# Designing a nanobody against the carrier domain of imqB

The target is the carrier domain of the nonribosomal peptide synthetase imqB from Aspergillus flavus: AIATPKEEKLQKIWADALGVKSIQAEDNFFTIGGDSIAAMRLVGLARDQGLLLSVADIFQRPRLYEMAEKAAETG

The starting binder is a nanobody of 116 residues: EVQLVESGGGLVQAGGSLRLSCAASGSISNVVIRGWYRQAPGKQRVVVASIFSSGMIFYSNSVKGRFTISRDNAKNTVYLQMNSLKPEDTAVYYCWLLLKSDTEYWGQGTQVTVSS

The predicted pose of the binder on its target:
């Protein structure tokens, strides 16, 4: 289940980057349709929302909940 | 059931090259990504390169321009050509495979050591 504001924000970013409506906290970015282009789009959208991630971060922490833990908040 | 077997690691001088291979045994279907991770002593395992079923490729910034991932689907094998090797490339390199089912497979690892 989505448990934190950061997870909720990231869920919306994933939905935008992937063009999907239903995303669970344990979903793997790559098995639900993500690729390296979508990952680059996600990084840009996250930055616009004050979350710092790299594409490498997404490969290493591809699930929503763990990606949220990794993402650093700016300002 | 899938088993991944890496080969091609070893000791090489800085500036040298190595080619890693990873053969998959067993039945493979619905592959999303194949790739390579590496783990240096005392550090986390990190992504090096990956190739999606579509043929799309990702390289980490530390290896881009020096390493090339490729595959031979007929042999169920993925390769990593490592050129211009540096001491910081020293690590155990792991072959990795992700299926649509969310199942991951990892190889046993092959040591790459780059001397200065």
């Amino acid at each position: 289940a989505i448990a934190t504001p950061k997870e909720e924000k990231l869920q919306k970013i994933w939905a935008d980057a992937l063009g999907v409506k239903s995303i669970q906290a344990e979903d793997n970015f790559f098995t639900i349709g993500g690729d390296s282009i979508a990952a680059m789009r996600l990084v840009g959208l996250a930055r616009d929302q004050g979350l710092l991630l790299s594409v490498a971060d997404i490969f290493q922490r591809p699930r929503l909940y763990e990606m949220a833990e990794k993402a650093a908040e700016t300002g | 059931e899938v088993q991944l077997v890496e080969s091609g690691g070893g000791l090489v001088q800085a500036g040298g090259s190595l080619r890693l291979s990873c053969a998959a045994s067993g039945s493979i279907s619905n592959v999303v990504i194949r790739g390579w991770y590496r783990q240096a002593p005392g550090k986390q395992r990190v992504v090096v390169a990956s190739i999606f079923s579509s043929g799309m490729i990702f390289y980490s910034n530390s290896v881009k321009g020096r390493f090339t991932i490729s595959r031979d689907n007929a042999k169920n094998t993925v390769y990593l050509q490592m050129n211009s090797l540096k001491p910081e490339d020293t690590a155990v390199y792991y072959c990795w495979l992700l299926l649509k089912s969310d199942t991951e497979y990892w190889g046993q690892g092959t040591q790459v050591t780059v001397s200065s």

The site spans helices and loops, with hydrophobic target residues Phe30, Ile37, Val55, Ala56 and Phe59 alongside polar Thr31, Asp35, Ser36, Gln60 and Arg63. The nanobody meets it with its framework and all three binding loops, CDR1 to CDR3.

All structures and binding outcomes here come from computed models of the complex, not from measurements. Numbering is sequential along each chain and follows no antibody scheme. Each variant makes two swaps in the parent sequence, the best binder so far, so their effects cannot be cleanly separated.

## Serine 54 to arginine, leucine 99 to lysine

This variant ranks better than the start and becomes the parent sequence. Position 54 in CDR2 has no consistent partner before or after, and position 99 in CDR3 only grazes target Thr31 either way. Binder Val32 loses its packing against target Phe30, as does binder Met56 against target Ser36. The contacts do not explain the gain.

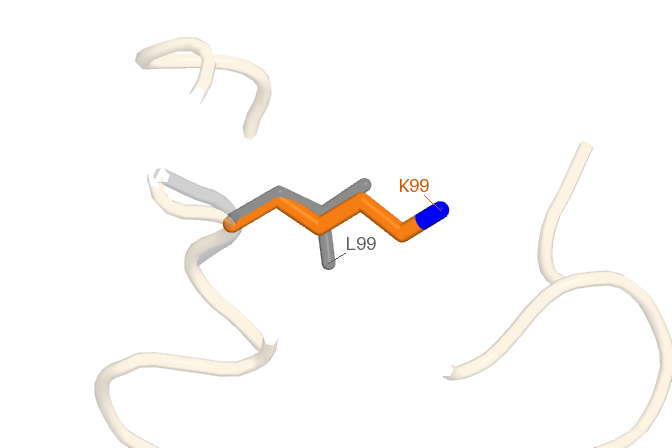
Leucine 99 to lysine, with the old side chain gray and the new one orange; target residues, blue in close-ups, are too distant to appear here. Only one of the repeated predictions is pictured each time, with dashes for its possible hydrogen bonds; the text counts only contacts that most of the models share.

## Valine 32 to alanine, phenylalanine 52 to leucine

The result is a far poorer predicted binder. In the parent, Phe52 of CDR2 lies against target Phe30, Asp35, Ser36 and Phe59, while Val32 of CDR1 brushes target Phe30. The variant cannot be placed reliably on the target, so its contacts are unknown. Shrinking both side chains may remove too much hydrophobic surface.

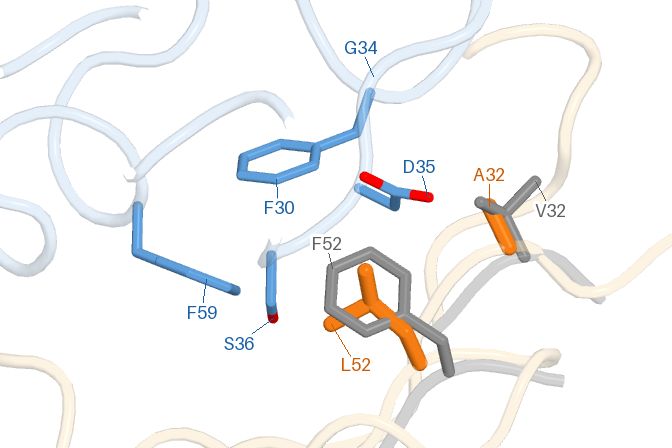
Phenylalanine 52 to leucine and valine 32 to alanine, with target Phe30, Asp35, Ser36 and Phe59.

## Isoleucine 33 to valine, serine 50 to alanine

Together these swaps are predicted to be helpful, and both are carried forward. Ile33 in CDR1 rests on target Phe30 and Phe59, whereas the shorter valine only skims Phe59, and neighbouring binder Val32 regains its contact with target Phe30. Position 50 in CDR2 stays against target Phe59. Losing the serine hydroxyl plausibly suits that nonpolar ring.

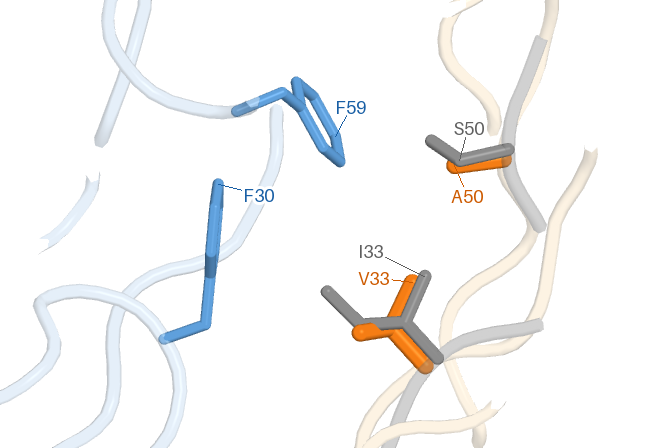
Isoleucine 33 to valine and serine 50 to alanine, with target Phe30 and Phe59.

## Phenylalanine 52 to tyrosine, arginine 54 to tryptophan

This variant is predicted to bind much more weakly. In the current parent, binder Arg54 forms a salt bridge with target Asp35, which Phe52 also contacts. After the swaps the nanobody sits differently: Tyr52 hydrogen-bonds to the backbone of target Met40, and Trp54 lies against target Val43 and Arg47. Added bulk or the lost charge may disfavor the original arrangement.

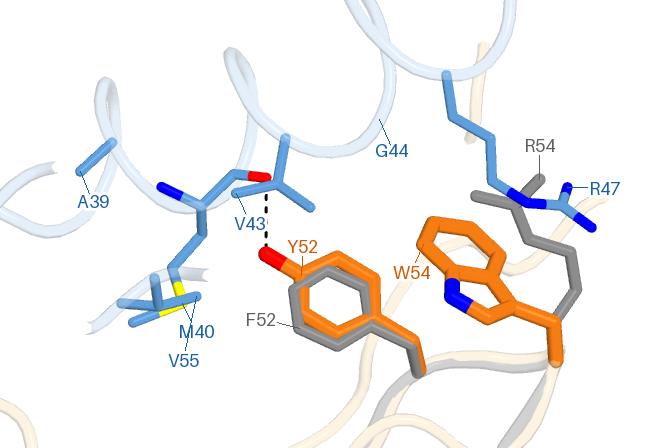
Phenylalanine 52 to tyrosine and arginine 54 to tryptophan, with the old binder laid onto the new pose near target Met40, Val43, Arg47 and Val55.

## Valine 32 to leucine, phenylalanine 58 to glutamate

The pair ranks far worse than the parent. Binder Leu32 reaches target Thr31 as well as Phe30. Phe58 in CDR2 covers target Val55, Ala56 and Phe59; glutamate gives up Ala56 and puts a charge against this hydrophobic patch, a likely cost. The salt bridge from binder Arg54 and the hydrogen bond from binder Lys100 to the target Thr31 backbone also disappear.

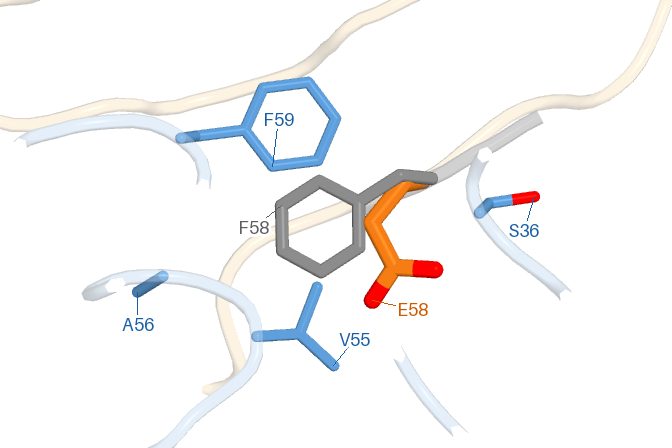
Phenylalanine 58 to glutamate, with target Val55, Ala56 and Phe59.

## Methionine 56 to serine, glutamate 104 to asparagine

This variant is expected to be a stronger binder and becomes the parent sequence. Met56 in CDR2 leans on target Asp35 and Ile37. Serine keeps the Ile37 contact and hydrogen-bonds to both the backbone and side chain of target Ser36.

Further hydrogen bonds appear: the binder's Ile57 backbone to target Ser36, its Arg54 to the target Gly33 backbone, and its Arg45 backbone to target Gln60. A small polar residue may let CDR2 settle closer. Position 104 in CDR3 has no consistent partner either way, though it could contribute indirectly.

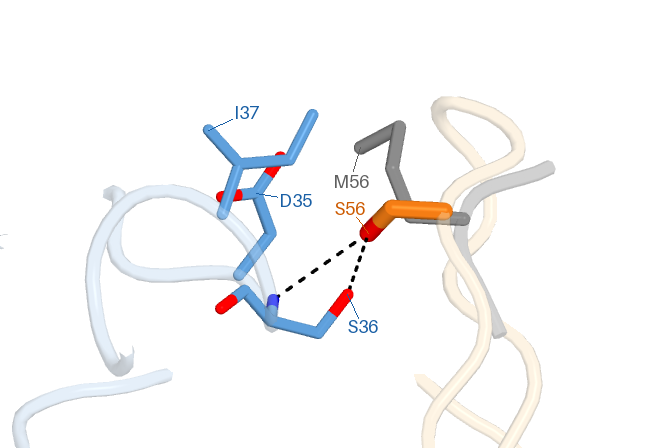
Methionine 56 to serine, with target Asp35, Ser36 and Ile37.

## Lysine 100 to arginine, aspartate 102 to tyrosine

These CDR3 swaps are predicted to be very harmful. Binder Lys100 hydrogen-bonds to the backbone of target Thr31, which arginine hardly reaches. Binder Asp102 hydrogen-bonds to target Asn28 and forms a salt bridge with target Arg63. Tyrosine loses both bonds, and its new hydrogen bond to target Asp27 apparently does not compensate.

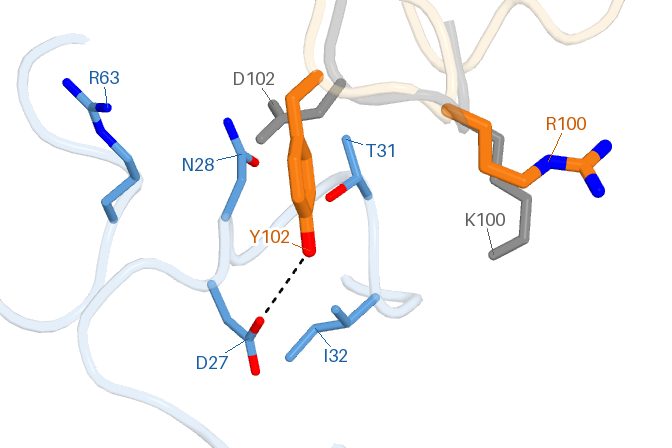
Aspartate 102 to tyrosine and lysine 100 to arginine, with target Asp27, Asn28, Thr31 and Arg63.

## Leucine 98 to arginine, aspartate 102 to glutamate

A much weaker binder is expected here. The parent's Leu98 and Asp102, both in CDR3, sit against target Thr31, but the variant yields no dependable model of the complex. Glutamate preserves the negative charge, so its extra length, or the arrival of a charged arginine at a packing position, may be the problem.

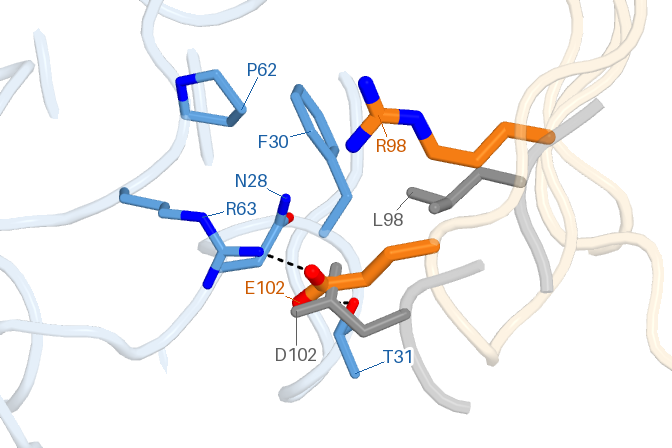
Aspartate 102 to glutamate and leucine 98 to arginine, with target Asn28, Phe30, Thr31 and Arg63.

## Alanine 50 to isoleucine, phenylalanine 58 to tyrosine

The variant ranks far worse. Both new side chains still touch target Phe59, but Tyr58 loses target Ala56. Binder Ser56 also loses its bond to the target Ser36 backbone, and binder Arg45 its bond to target Gln60. There may be little room for extra bulk around target Phe59.

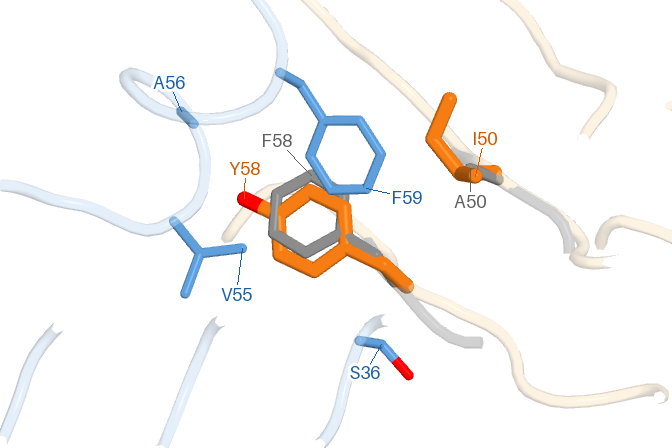
Phenylalanine 58 to tyrosine and alanine 50 to isoleucine, with target Val55, Ala56 and Phe59.

## Serine 56 to asparagine, aspartate 102 to phenylalanine

Predicted binding is much weaker. Binder Asn56 keeps target Ile37 but lacks serine's hydrogen bonds to target Ser36. Binder Phe102 lies against target Asn28 and Thr31 without aspartate's hydrogen bond or salt bridge. Simple packing seems a poor substitute for these polar links.

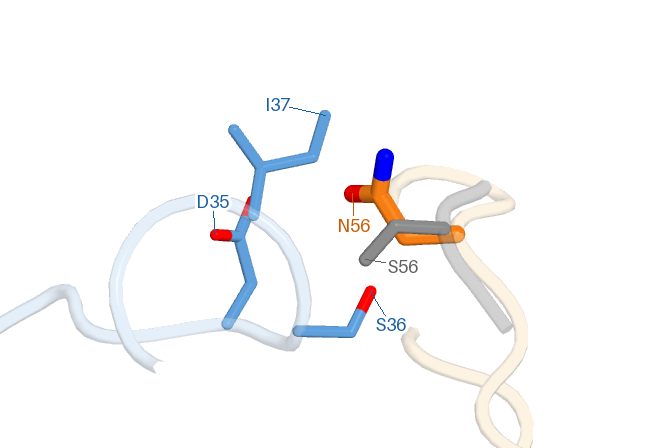
Serine 56 to asparagine, with target Asp35, Ser36 and Ile37.

## Phenylalanine 52 to leucine, serine 56 to histidine

This combination makes a far poorer predicted binder. Leu52 retains target Phe30 and Asp35 but no longer reaches Ser36 or Phe59. Binder His56 bonds to the side chain of target Ser36 but not its backbone, and binder Arg45 and Arg54 lose their hydrogen bonds. Both variants containing Leu52 fare badly, which suggests that the ring's reach matters.

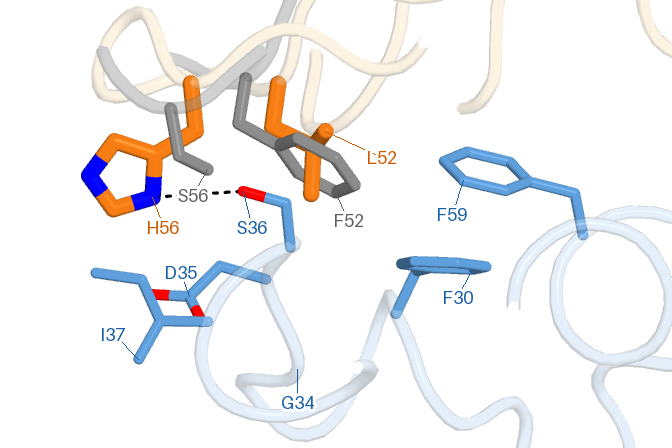
Phenylalanine 52 to leucine and serine 56 to histidine, with target Phe30, Asp35, Ser36, Ile37 and Phe59.

## Valine 32 to methionine, leucine 98 to tryptophan

Enlarging these two residues is predicted to be very harmful. Binder Met32 adds target Thr31 to its Phe30 contact, while binder Trp98 leaves Thr31 for target Asn28, Phe30 and Pro62. The contacts offer no clear explanation, but they show that touching more of the target need not improve a design.

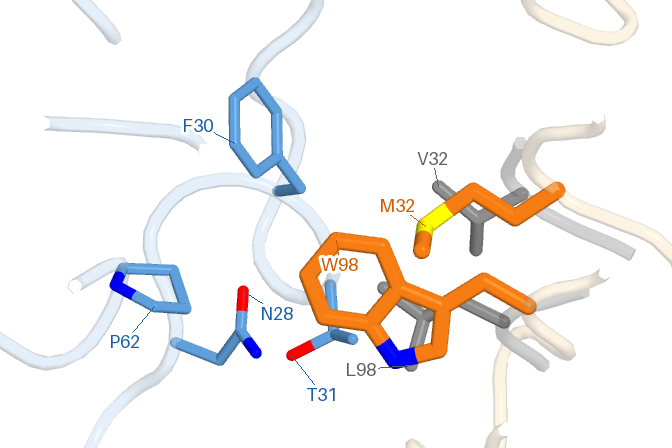
Leucine 98 to tryptophan and valine 32 to methionine, with target Asn28, Phe30, Thr31 and Pro62.

## Phenylalanine 52 to isoleucine, serine 56 to aspartate

This variant is predicted to bind far more weakly. Binder Ile52 keeps all of phenylalanine's partners. Binder Asp56, however, loses the hydrogen bonds to target Ser36 and brings a negative charge close to target Asp35. Repulsion is a plausible cause, and the hydrogen bonds from binder Arg45, Arg54 and Ile57 vanish too.

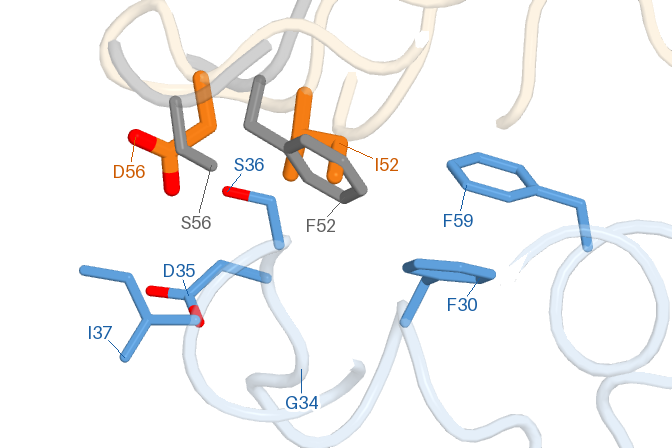
Phenylalanine 52 to isoleucine and serine 56 to aspartate, with target Phe30, Asp35, Ser36 and Phe59.

## Serine 56 to tyrosine, lysine 99 to threonine

The pair ranks worse than the parent. Binder Tyr56 rests on target Asp35 and Ile37 without bonding to Ser36, and binder Arg54 loses its links to target Gly33 and Asp35, perhaps because the large ring displaces the loop. Position 99 still only brushes target Thr31.

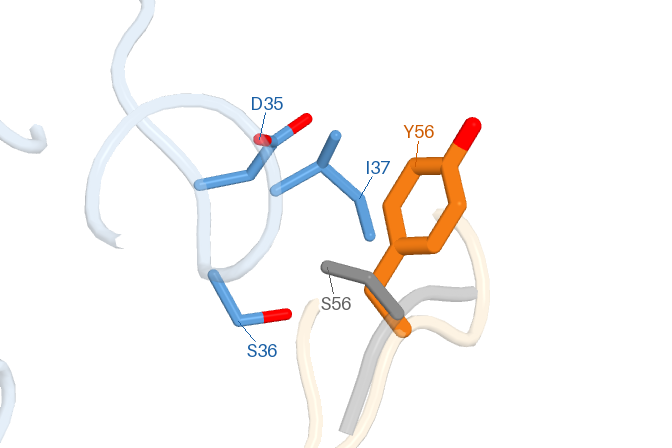
Serine 56 to tyrosine, with target Asp35, Ser36 and Ile37.

## Serine 56 to alanine, leucine 98 to isoleucine

These swaps are expected to give a weaker binder. Ile98 contacts target Thr31 just as leucine does. Binder Ala56 touches target Asp35 and Ile37 but has no hydroxyl to offer Ser36. Small size alone is probably not enough at position 56, although the swap at 98 may share the cost.

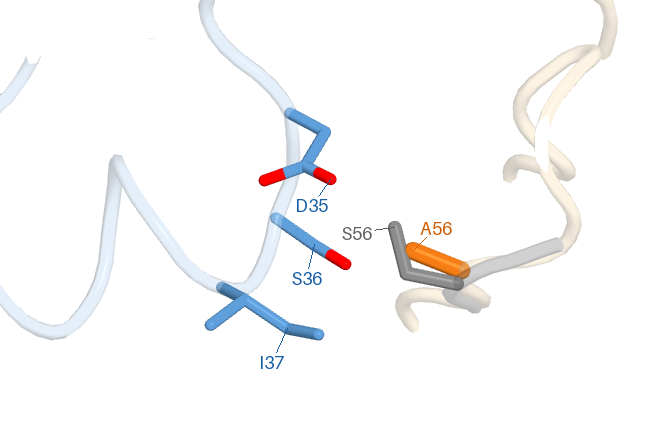
Serine 56 to alanine, with target Asp35, Ser36 and Ile37.

## Phenylalanine 52 to valine, lysine 100 to methionine

The result is a poorer predicted binder. Val52 keeps target Phe30, Asp35 and Phe59 but loses Ser36. Binder Met100 touches target Thr31 without lysine's hydrogen bond, and binder Leu98 and Asp102 no longer pack there. A looser fit of either loop could account for the decline.

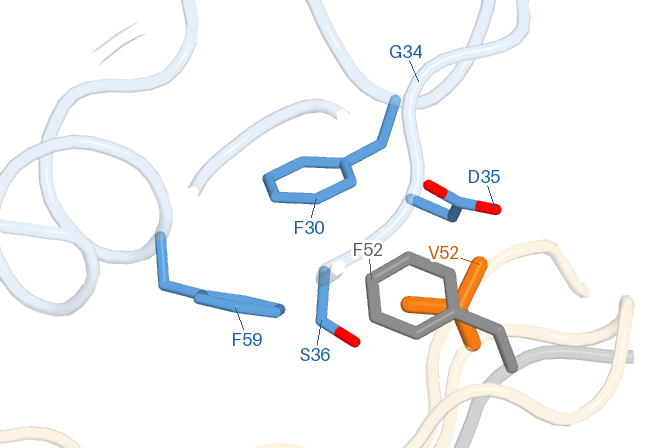
Phenylalanine 52 to valine, with target Phe30, Asp35, Ser36 and Phe59.

## The final design and what the target wants

The best design is the variant that introduces Ser56 and Asn104: EVQLVESGGGLVQAGGSLRLSCAASGSISNVVVRGWYRQAPGKQRVVVAAIFSRGSIFYSNSVKGRFTISRDNAKNTVYLQMNSLKPEDTAVYYCWLLKKSDTNYWGQGTQVTVSS

It also carries Val33, Ala50, Arg54 and Lys99 from the earlier parents. It ranks far better than the start, and its interface is predicted with confidence.

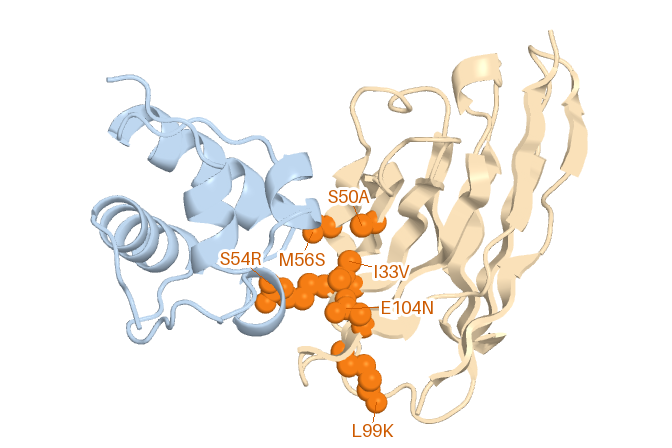
The final complex, with the target pale blue, the binder pale orange and side chains that differ from the start as orange spheres.

The predictions favor a closely fitted hydrophobic centre. Binder Phe52 spans target Phe30 and Phe59, and binder Phe58 covers target Val55, Ala56 and Phe59. The binder's Val32, Val47, Ala50, Trp96 and Leu98 supply the surrounding nonpolar packing.

Around that centre, they favor specific polar partners: binder Ser56 for target Ser36, Arg54 for target Gly33 and Asp35, Lys100 for the target Thr31 backbone, and Asp102 for target Asn28 and Arg63. The framework adds hydrogen bonds from Tyr37 to the target Phe59 backbone, and from the Arg45 and Val47 backbones to target Gln60.

With the caution that every swap comes paired with another, the predictions argue against replacing binder Phe52, Ser56 or Phe58, enlarging positions 32, 50 or 98, placing a negative charge beside target Asp35 or on the hydrophobic patch, and trading the polar bonds of CDR3 for packing alone.